Designing a nanobody against a DUF4178 domain-containing protein

A loop phenylalanine, surrounded by the nanobody's framework side chains, is the landmark of this site on the DUF4178 domain-containing protein from Rufibacter latericius. All structures here are computed, and each effect reflects how a model rates the interface, not a measurement.

Target: MICLFKEPGYTMNGFEVKEKSILPAQPLEVICPQCKNSIALFTFAQAKSVVCKRCSYLSEVQDGKLVPIQEVDKEKRDPLLPIGSEGRIQGVLYMVVGFLVYKEQNLKYRWREYVLFNPVHGYSFLSEYDGHWTFFRFISDFSIGAKRTLPALYYMDREFKLYNKYRSQVLSARGEFFWHITKDNSQHLEYIAPPTWSPLP

Starting nanobody: EVQLVESGGGLVQTGDSLRLSCAASGSLSSFTVSAWFRQAPGKQRELVARVDSGGSTYYADFAKVRFTISRDTAKQTVYLQMSSLRPEDTAVYYCAVGDLNRIYWGQGTQVTVSS

Backbone model:
Amino acid sequence: MICLFKEPGYTMNGFEVKEKSILPAQPLEVICPQCKNSIALFTFAQAKSVVCKRCSYLSEVQDGKLVPIQEVDKEKRDPLLPIGSEGRIQGVLYMVVGFLVYKEQNLKYRWREYVLFNPVHGYSFLSEYDGHWTFFRFISDFSIGAKRTLPALYYMDREFKLYNKYRSQVLSARGEFFWHITKDNSQHLEYIAPPTWSPLP
Amino acid sequence: EVQLVESGGGLVQTGDSLRLSCAASGSLSSFTVSAWFRQAPGKQRELVARVDSGGSTYYADFAKVRFTISRDTAKQTVYLQMSSLRPEDTAVYYCAVGDLNRIYWGQGTQVTVSS
């Protein structure tokens, strides 16, 4: 289970591919088992799955090598932010390391999602739908999430009410991911708090 | 400019405990994240653990049970407590701290676990 803070209203003016990365990266070179393309992994051995940028074949990372699983390109769609591009969000410099296209299970609703990485701050996400960008911060204090019921979630002594429930399916992906990607539907529960806002630590 | 100096490495036996220290030349409280990485010969440098300014931690799978990261902002020091050491833990261990887009790395300290 992954818990995230959702922050809409971003404009992505500043992500760009640099000639030299300004993040201290130490890429691992692995070989795509399907098309033999060389793939650079940037996340200091944190990747659990990889989807080849050339042939869209999903592999799991085992002992520094790729074990092939399946193709994950049911619809051609390019990222608006290229993998390897870098940008700053809330003062933190991130690199785009992964890209996914999701579809809602029963609707034609589709959106882009980006996996962002900083070597010491860890992972974050961006999503894009119809030109609207949303930033997601990782919630590191899982113990508060254990107080979740379907209509309510309690976090930092505040009640969040269920706002949206839907299922998603991965249509395509590229890059590296810190979780095992599947083509099975994933359930999403979105909760919203009253307007009493507190900054996160 | 921040300098990080790791210490506490050395040669130990399987099953031993070892505490690594990383002394920062500036205020550690000015950095939002502190981390330990390691690199074995012929392998990629990998994350061991990180801790943020709020005390939240993250551990690599191999470290979750046996290693503990902590900060002491009064001493400007980041620690890695390692227990139940195994030969596969042999590596150079690197301290890192980050703020905004600045990441500072130490020179590393060697840990060698025999037998």
């Amino acid at each position: 289970m992954i818990c995230l803070f959702k922050e809409p209203g971003y404009t992505m003016n500043g992500f760009e591919v640099k000639e030299k990365s300004i993040l201290p990266a130490q890429p691992l070179e692995v070989i795509c088992p399907q098309c033999k393309n060389s793939i650079a992994l940037f996340t200091f051995a944190q990747a659990k799955s990889v989807v080849c940028k050339r042939c869209s074949y999903l592999s799991e990372v085992q002992d520094g090598k790729l074990v092939p699983i399946q193709e994950v390109d049911k619809e051609k769609r390019d990222p608006l932010l290229p993998i390897g591009s870098e940008g700053r969000i809330q003062g933190v410099l991130y690199m785009v390391v992964g890209f996914l296209v999701y579809k809602e299970q029963n609707l034609k609703y589709r959106w882009r999602e980006y996996v962002l990485f900083n070597p010491v701050h860890g992972y974050s996400f961006l999503s894009e739908y119809d030109g609207h960008w949303t930033f997601f911060r990782f919630i590191s204090d899982f113990s508060i999430g254990a107080k979740r019921t379907l209509p309510a979630l309690y976090y930092m002594d505040r009640e969040f009410k269920l706002y949206n429930k839907y299922r998603s399916q991965v249509l395509s992906a590229r890059g590296e991911f810190f979780w095992h990607i599947t083509k099975d539907n994933s359930q999403h529960l979105e909760y919203i708090a009253p307007p009493t806002w507190s900054p996160l630590p | 400019e921040v300098q990080l100096v790791e210490s506490g490495g050395g040669l130990v036996q399987t099953g031993d405990s070892l505490r690594l220290s990383c002394a920062a030349s500036g205020s550690l409280s000015s950095f939002t994240v502190s981390a330990w990485f390691r690199q074995a010969p012929g392998k990629q440098r990998e994350l061991v653990a990180r801790v943020d300014s709020g005390g939240s931690t993250y551990y690599a799978d191999f470290a979750k049970v046996r290693f503990t990261i902590s900060r002491d902002t009064a001493k400007q020091t980041v620690y890695l407590q390692m227990s139940s050491l195994r030969p596969e833990d042999t590596a150079v261990y690197y301290c890192a701290v980050g703020d905004l887009n600045r990441i500072y790395w130490g020179q590393g300290t060697q840990v060698t676990v025999s037998s």

Numbering is sequential along each chain, not by an antibody scheme. The landmark is target F44, which touches binder F37, R45 and W105 and forms a backbone hydrogen bond with binder L47. Nearby, CDR1 and CDR3 meet the target loop containing P119, V120 and H121. The starting nanobody is the first baseline, and each mutant is built on the best design so far.

1. T32->L + G98->A + N101->S + I103->M ranks lower than the baseline. Originally, T32 in CDR1 hydrogen-bonds to target H121. In CDR3, I103 rests against target P119 and V120, while G98 and N101 only graze the surface. Leucine cannot form threonine's side-chain bond, but the mutant has no reliable placement, and no single substitution can be blamed. The set is dropped.

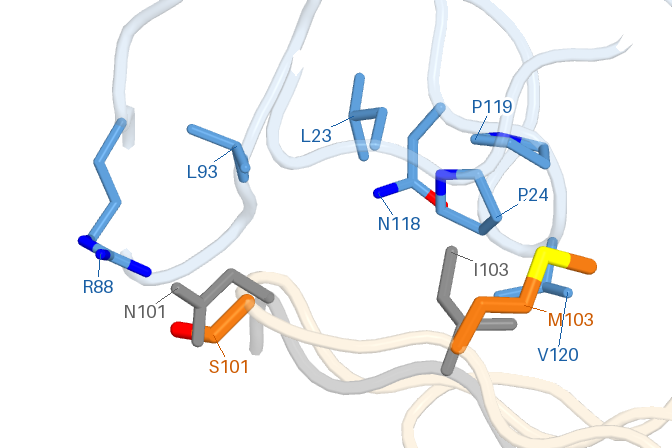
N101->S and I103->M are overlaid on the earlier pose near target R88, P119 and V120, with old side chains gray, new ones orange and target residues blue. In every panel, a dashed line is a polar contact in that particular model; a bond that most other predictions lack is treated as absent in the text.

2. G54->F leaves the prediction about level. Neither glycine nor phenylalanine makes a lasting target contact from this CDR2 position, so the ring appears to be tolerated without contributing. The baseline keeps G54.

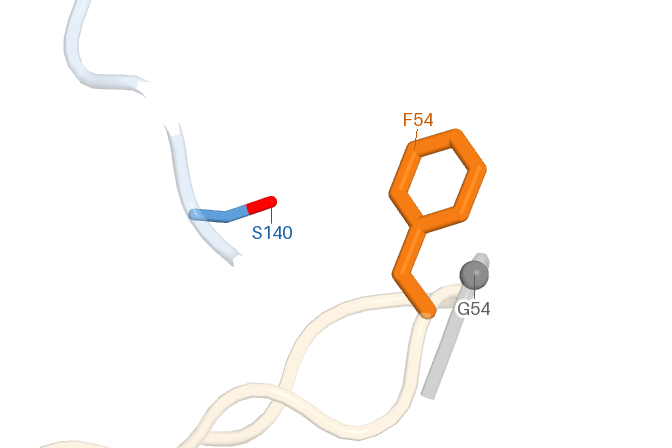
G54->F is shown with target S140.

3. G98->A alone is a predicted gain. Glycine in this CDR3 position only brushes target V120 and H121, whereas alanine packs against V120, its methyl plausibly filling a small hydrophobic gap. Target H121 also exchanges its hydrogen bond with binder T32 for one with the backbone of binder D99. This becomes the baseline.

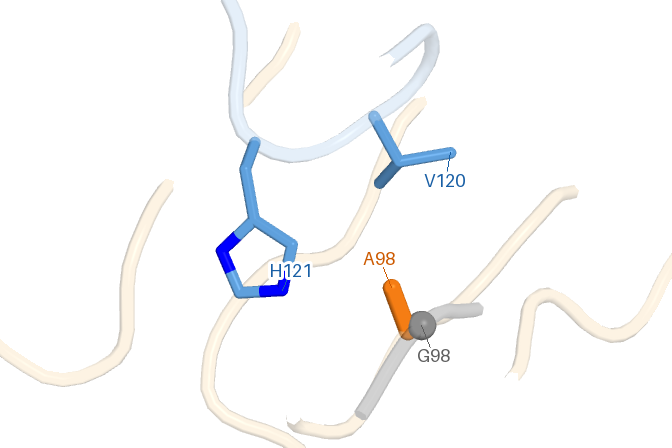
G98->A is shown beside target V120 and H121.

4. V33->S comes out far ahead in the prediction. Serine preserves this CDR1 position's packing against target V120 and H121 and adds a hydrogen bond to H121. A small hydroxyl-bearing side chain probably suits the polar histidine better than valine's methyl groups do. Elsewhere, binder R50 gains a hydrogen bond to target Q46 and contact with G122, and binder Q44 settles against target A45. S33 is carried forward.

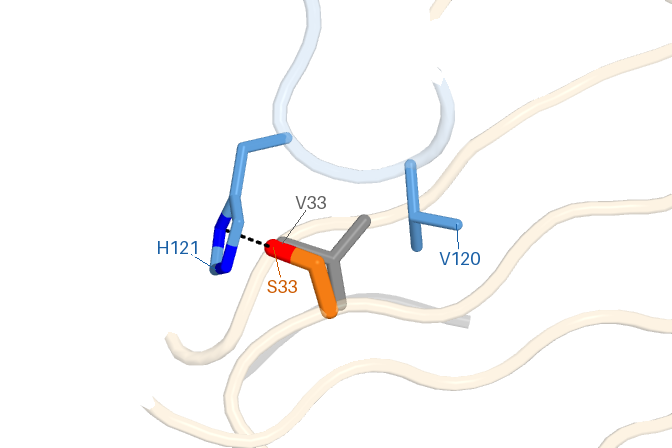
V33->S is shown with target V120 and H121.

5. S33->F is predicted to destabilize the complex greatly. The hydroxyl that bonds to target H121 disappears, and the model cannot place the binder with confidence. A rigid ring is probably too bulky so close to the target loop. S33 stays.

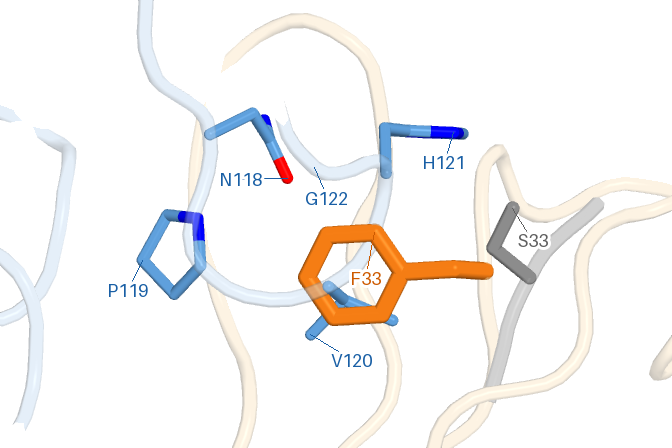
S33->F is overlaid on the earlier pose beside target V120, H121 and G122.

6. A96->I brings a large predicted loss. At the base of CDR3, alanine lies just within reach of target V120. Isoleucine yields no dependable pose, so crowding is only an inference, but a light contact need not mean spare room. A96 is retained.

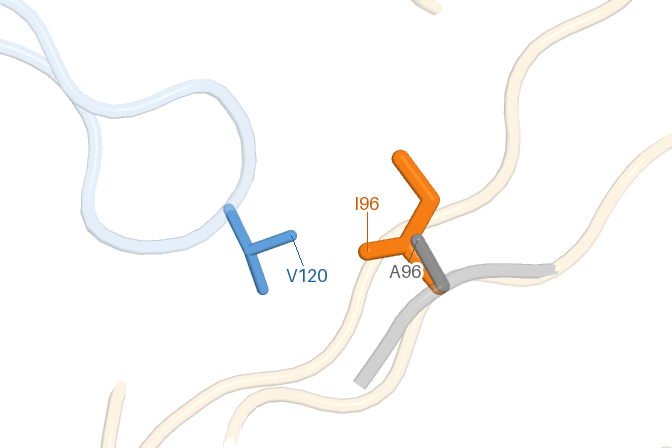
A96->I is superimposed on the earlier pose with target V120.

7. L100->K ranks about the same as the baseline. Leucine in CDR3 lies against target G91, which lysine only skims. Binder N101 gains packing against target R88, while binder S33 loses its packing against target H121. These shifts may offset each other, and the substitution is not adopted.

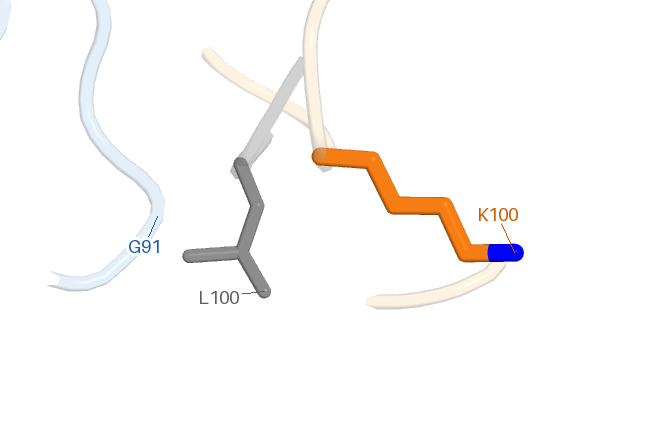
L100->K is shown near target G91.

8. S33->I is computed to be strongly unfavorable. Serine's packing and hydrogen bond at target V120 and H121 give way to an uncertain binding arrangement. Isoleucine is nonpolar and branches near the backbone like the original valine, but is larger, so it likely adds crowding to the loss of the hydroxyl. The baseline holds.

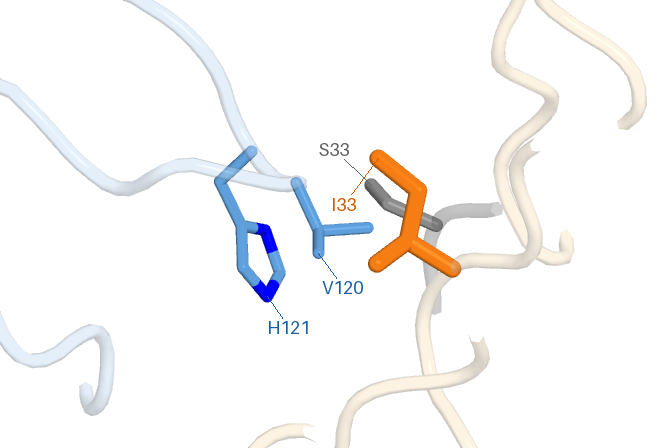
S33->I is shown with target V120 and H121.

9. S34->K + A98->P + L100->I + I103->L ranks far lower. In the baseline, S34 in CDR1 grazes target V120. In CDR3, A98 contacts target V120 and H121, L100 meets target G91, and I103 covers target P119 and V120. No trustworthy pose emerges for the mutant. Proline could distort CDR3, or lysine could be hard to accommodate, but the effects cannot be separated. The set is discarded.

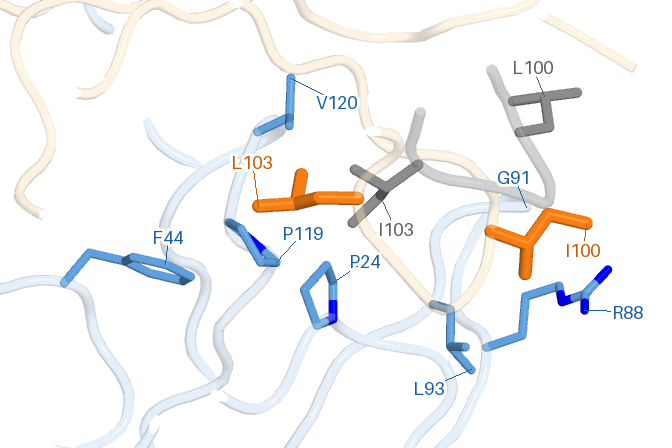
L100->I and I103->L are overlaid on the earlier pose near target G91, P119 and V120.

10. A98->W falls far behind in the prediction. Alanine sits against target V120 and H121, while tryptophan leaves the binder's position unresolved. Since alanine also outranks glycine, the likely reading is a space that fits a methyl but not an indole. A98 remains.

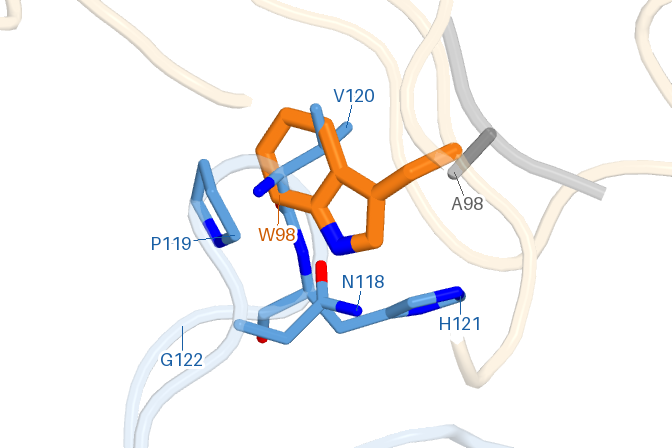
A98->W is superimposed on the earlier pose beside target P119, V120 and H121.

11. S33->K is a predicted loss. Lysine still packs against target V120 and H121, but the hydrogen bond to H121 is gone, as is binder R50's contact with target G122. Its flexible chain may bend away, which would explain a milder penalty than for phenylalanine or isoleucine. Serine, the only residue tried here that shows the hydrogen bond, is kept.

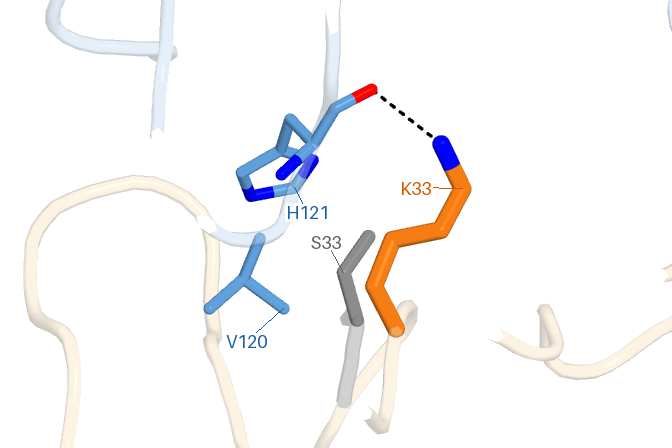
S33->K is shown against target V120 and H121.

12. F31->Y + G54->F + L100->K + N101->S is predicted to stabilize the complex. In CDR1, Y31 reaches target V92 and L200, where F31 had no persistent contact. In CDR2, F54 now lies against target R137, a reasonable pairing because aromatic rings pack well with arginine. In CDR3, K100 maintains contact with target G91, and S101 replaces a glancing touch on target R88 with a backbone hydrogen bond. The wider footprint plausibly explains the gain. G54->F and L100->K were each neutral alone and the others are never isolated, so credit belongs to the set, which becomes the baseline.

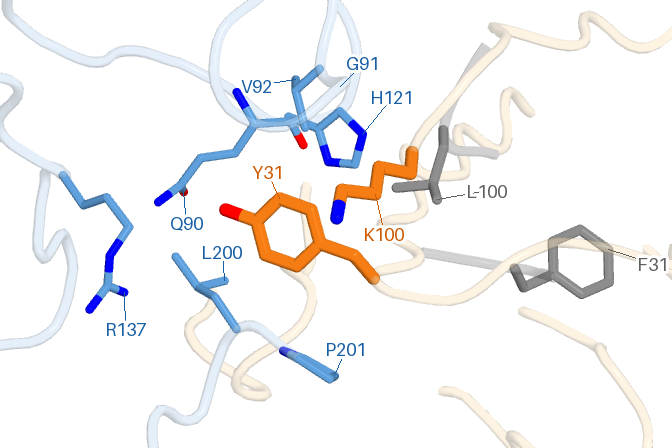
L100->K and F31->Y are shown with target residues including G91, V92 and L200.

13. S30->D makes no appreciable difference to the ranking. Neither side chain engages the target consistently from this CDR1 position, so the added negative charge seems to have no partner. S30 stays.

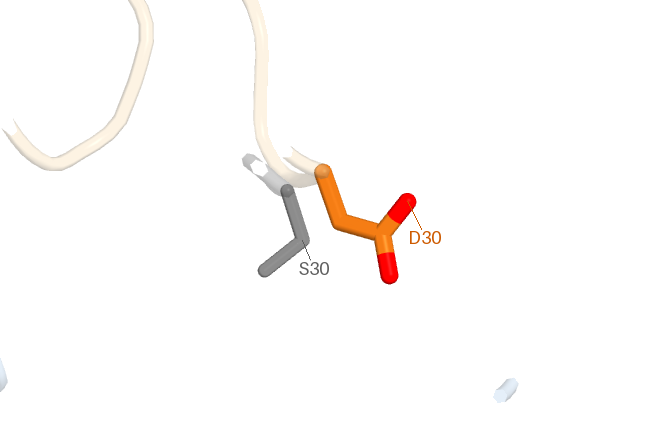
S30->D is shown with no target residue close enough to draw.

14. S56->V comes out roughly even in the prediction. This CDR2 position trades a hydrogen bond to target D141 for packing against target I144 and Y155, and binder F54 picks up target M156. The hydrophobic contacts may simply compensate for the lost polar one. The baseline keeps S56.

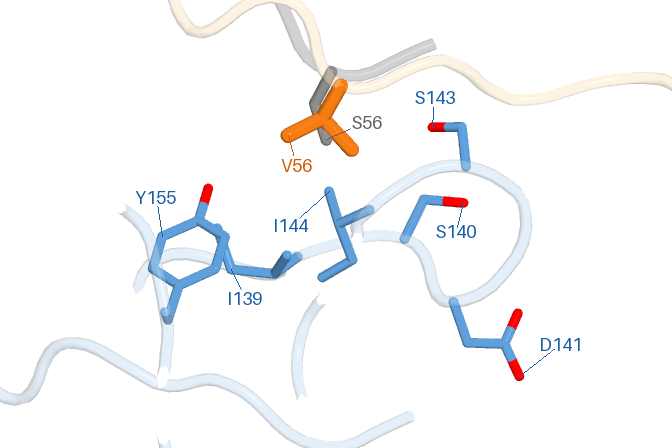
S56->V is shown near target D141, I144 and Y155.

15. I103->M is computed to be about neutral. Methionine retains this CDR3 position's contacts with target I22 and P119 and extends to V120, while binder Q44 loses its packing against target A45. Either hydrophobic side chain appears to suit the patch, and I103 is retained.

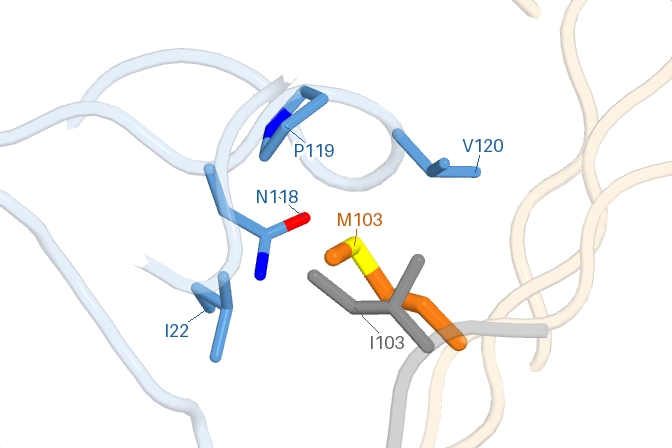
I103->M is shown with target I22, P119 and V120.

The best design is mutant 12, which ranks far higher than the start and carries F31->Y + V33->S + G54->F + G98->A + L100->K + N101->S.

Final nanobody: EVQLVESGGGLVQTGDSLRLSCAASGSLSSYTSSAWFRQAPGKQRELVARVDSFGSTYYADFAKVRFTISRDTAKQTVYLQMSSLRPEDTAVYYCAVADKSRIYWGQGTQVTVSS

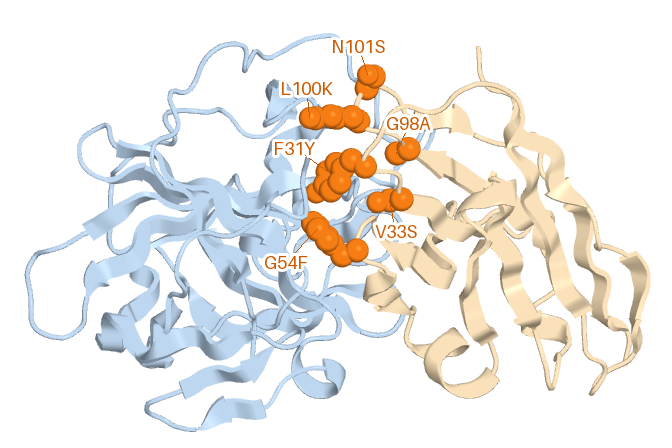
The final complex shows the target in pale blue and the binder in pale orange, with side chains that differ from the start as orange spheres.

The predictions favor a binder that surrounds target F44 and presents small side chains to target V120 and H121. Binder F37, R45, L47 and W105 hold the phenylalanine in both the starting and final models, although no mutant tests them. The clearest preferences are serine at binder position 33, hydrogen-bonding to target H121, and alanine at 98, packing against target V120.

Around that core, the predictions favor binder Y31, F54, K100 and S101 as a group, with the aromatic residues extending the interface to target V92, L200 and R137. Binder position 103 accepts hydrophobic isoleucine or methionine, and 56 accepts serine or valine, so new contacts do not automatically bring a predicted gain. The main thing to avoid is bulk beside target V120 and H121: phenylalanine, isoleucine or lysine at binder position 33, isoleucine at 96, and tryptophan at 98.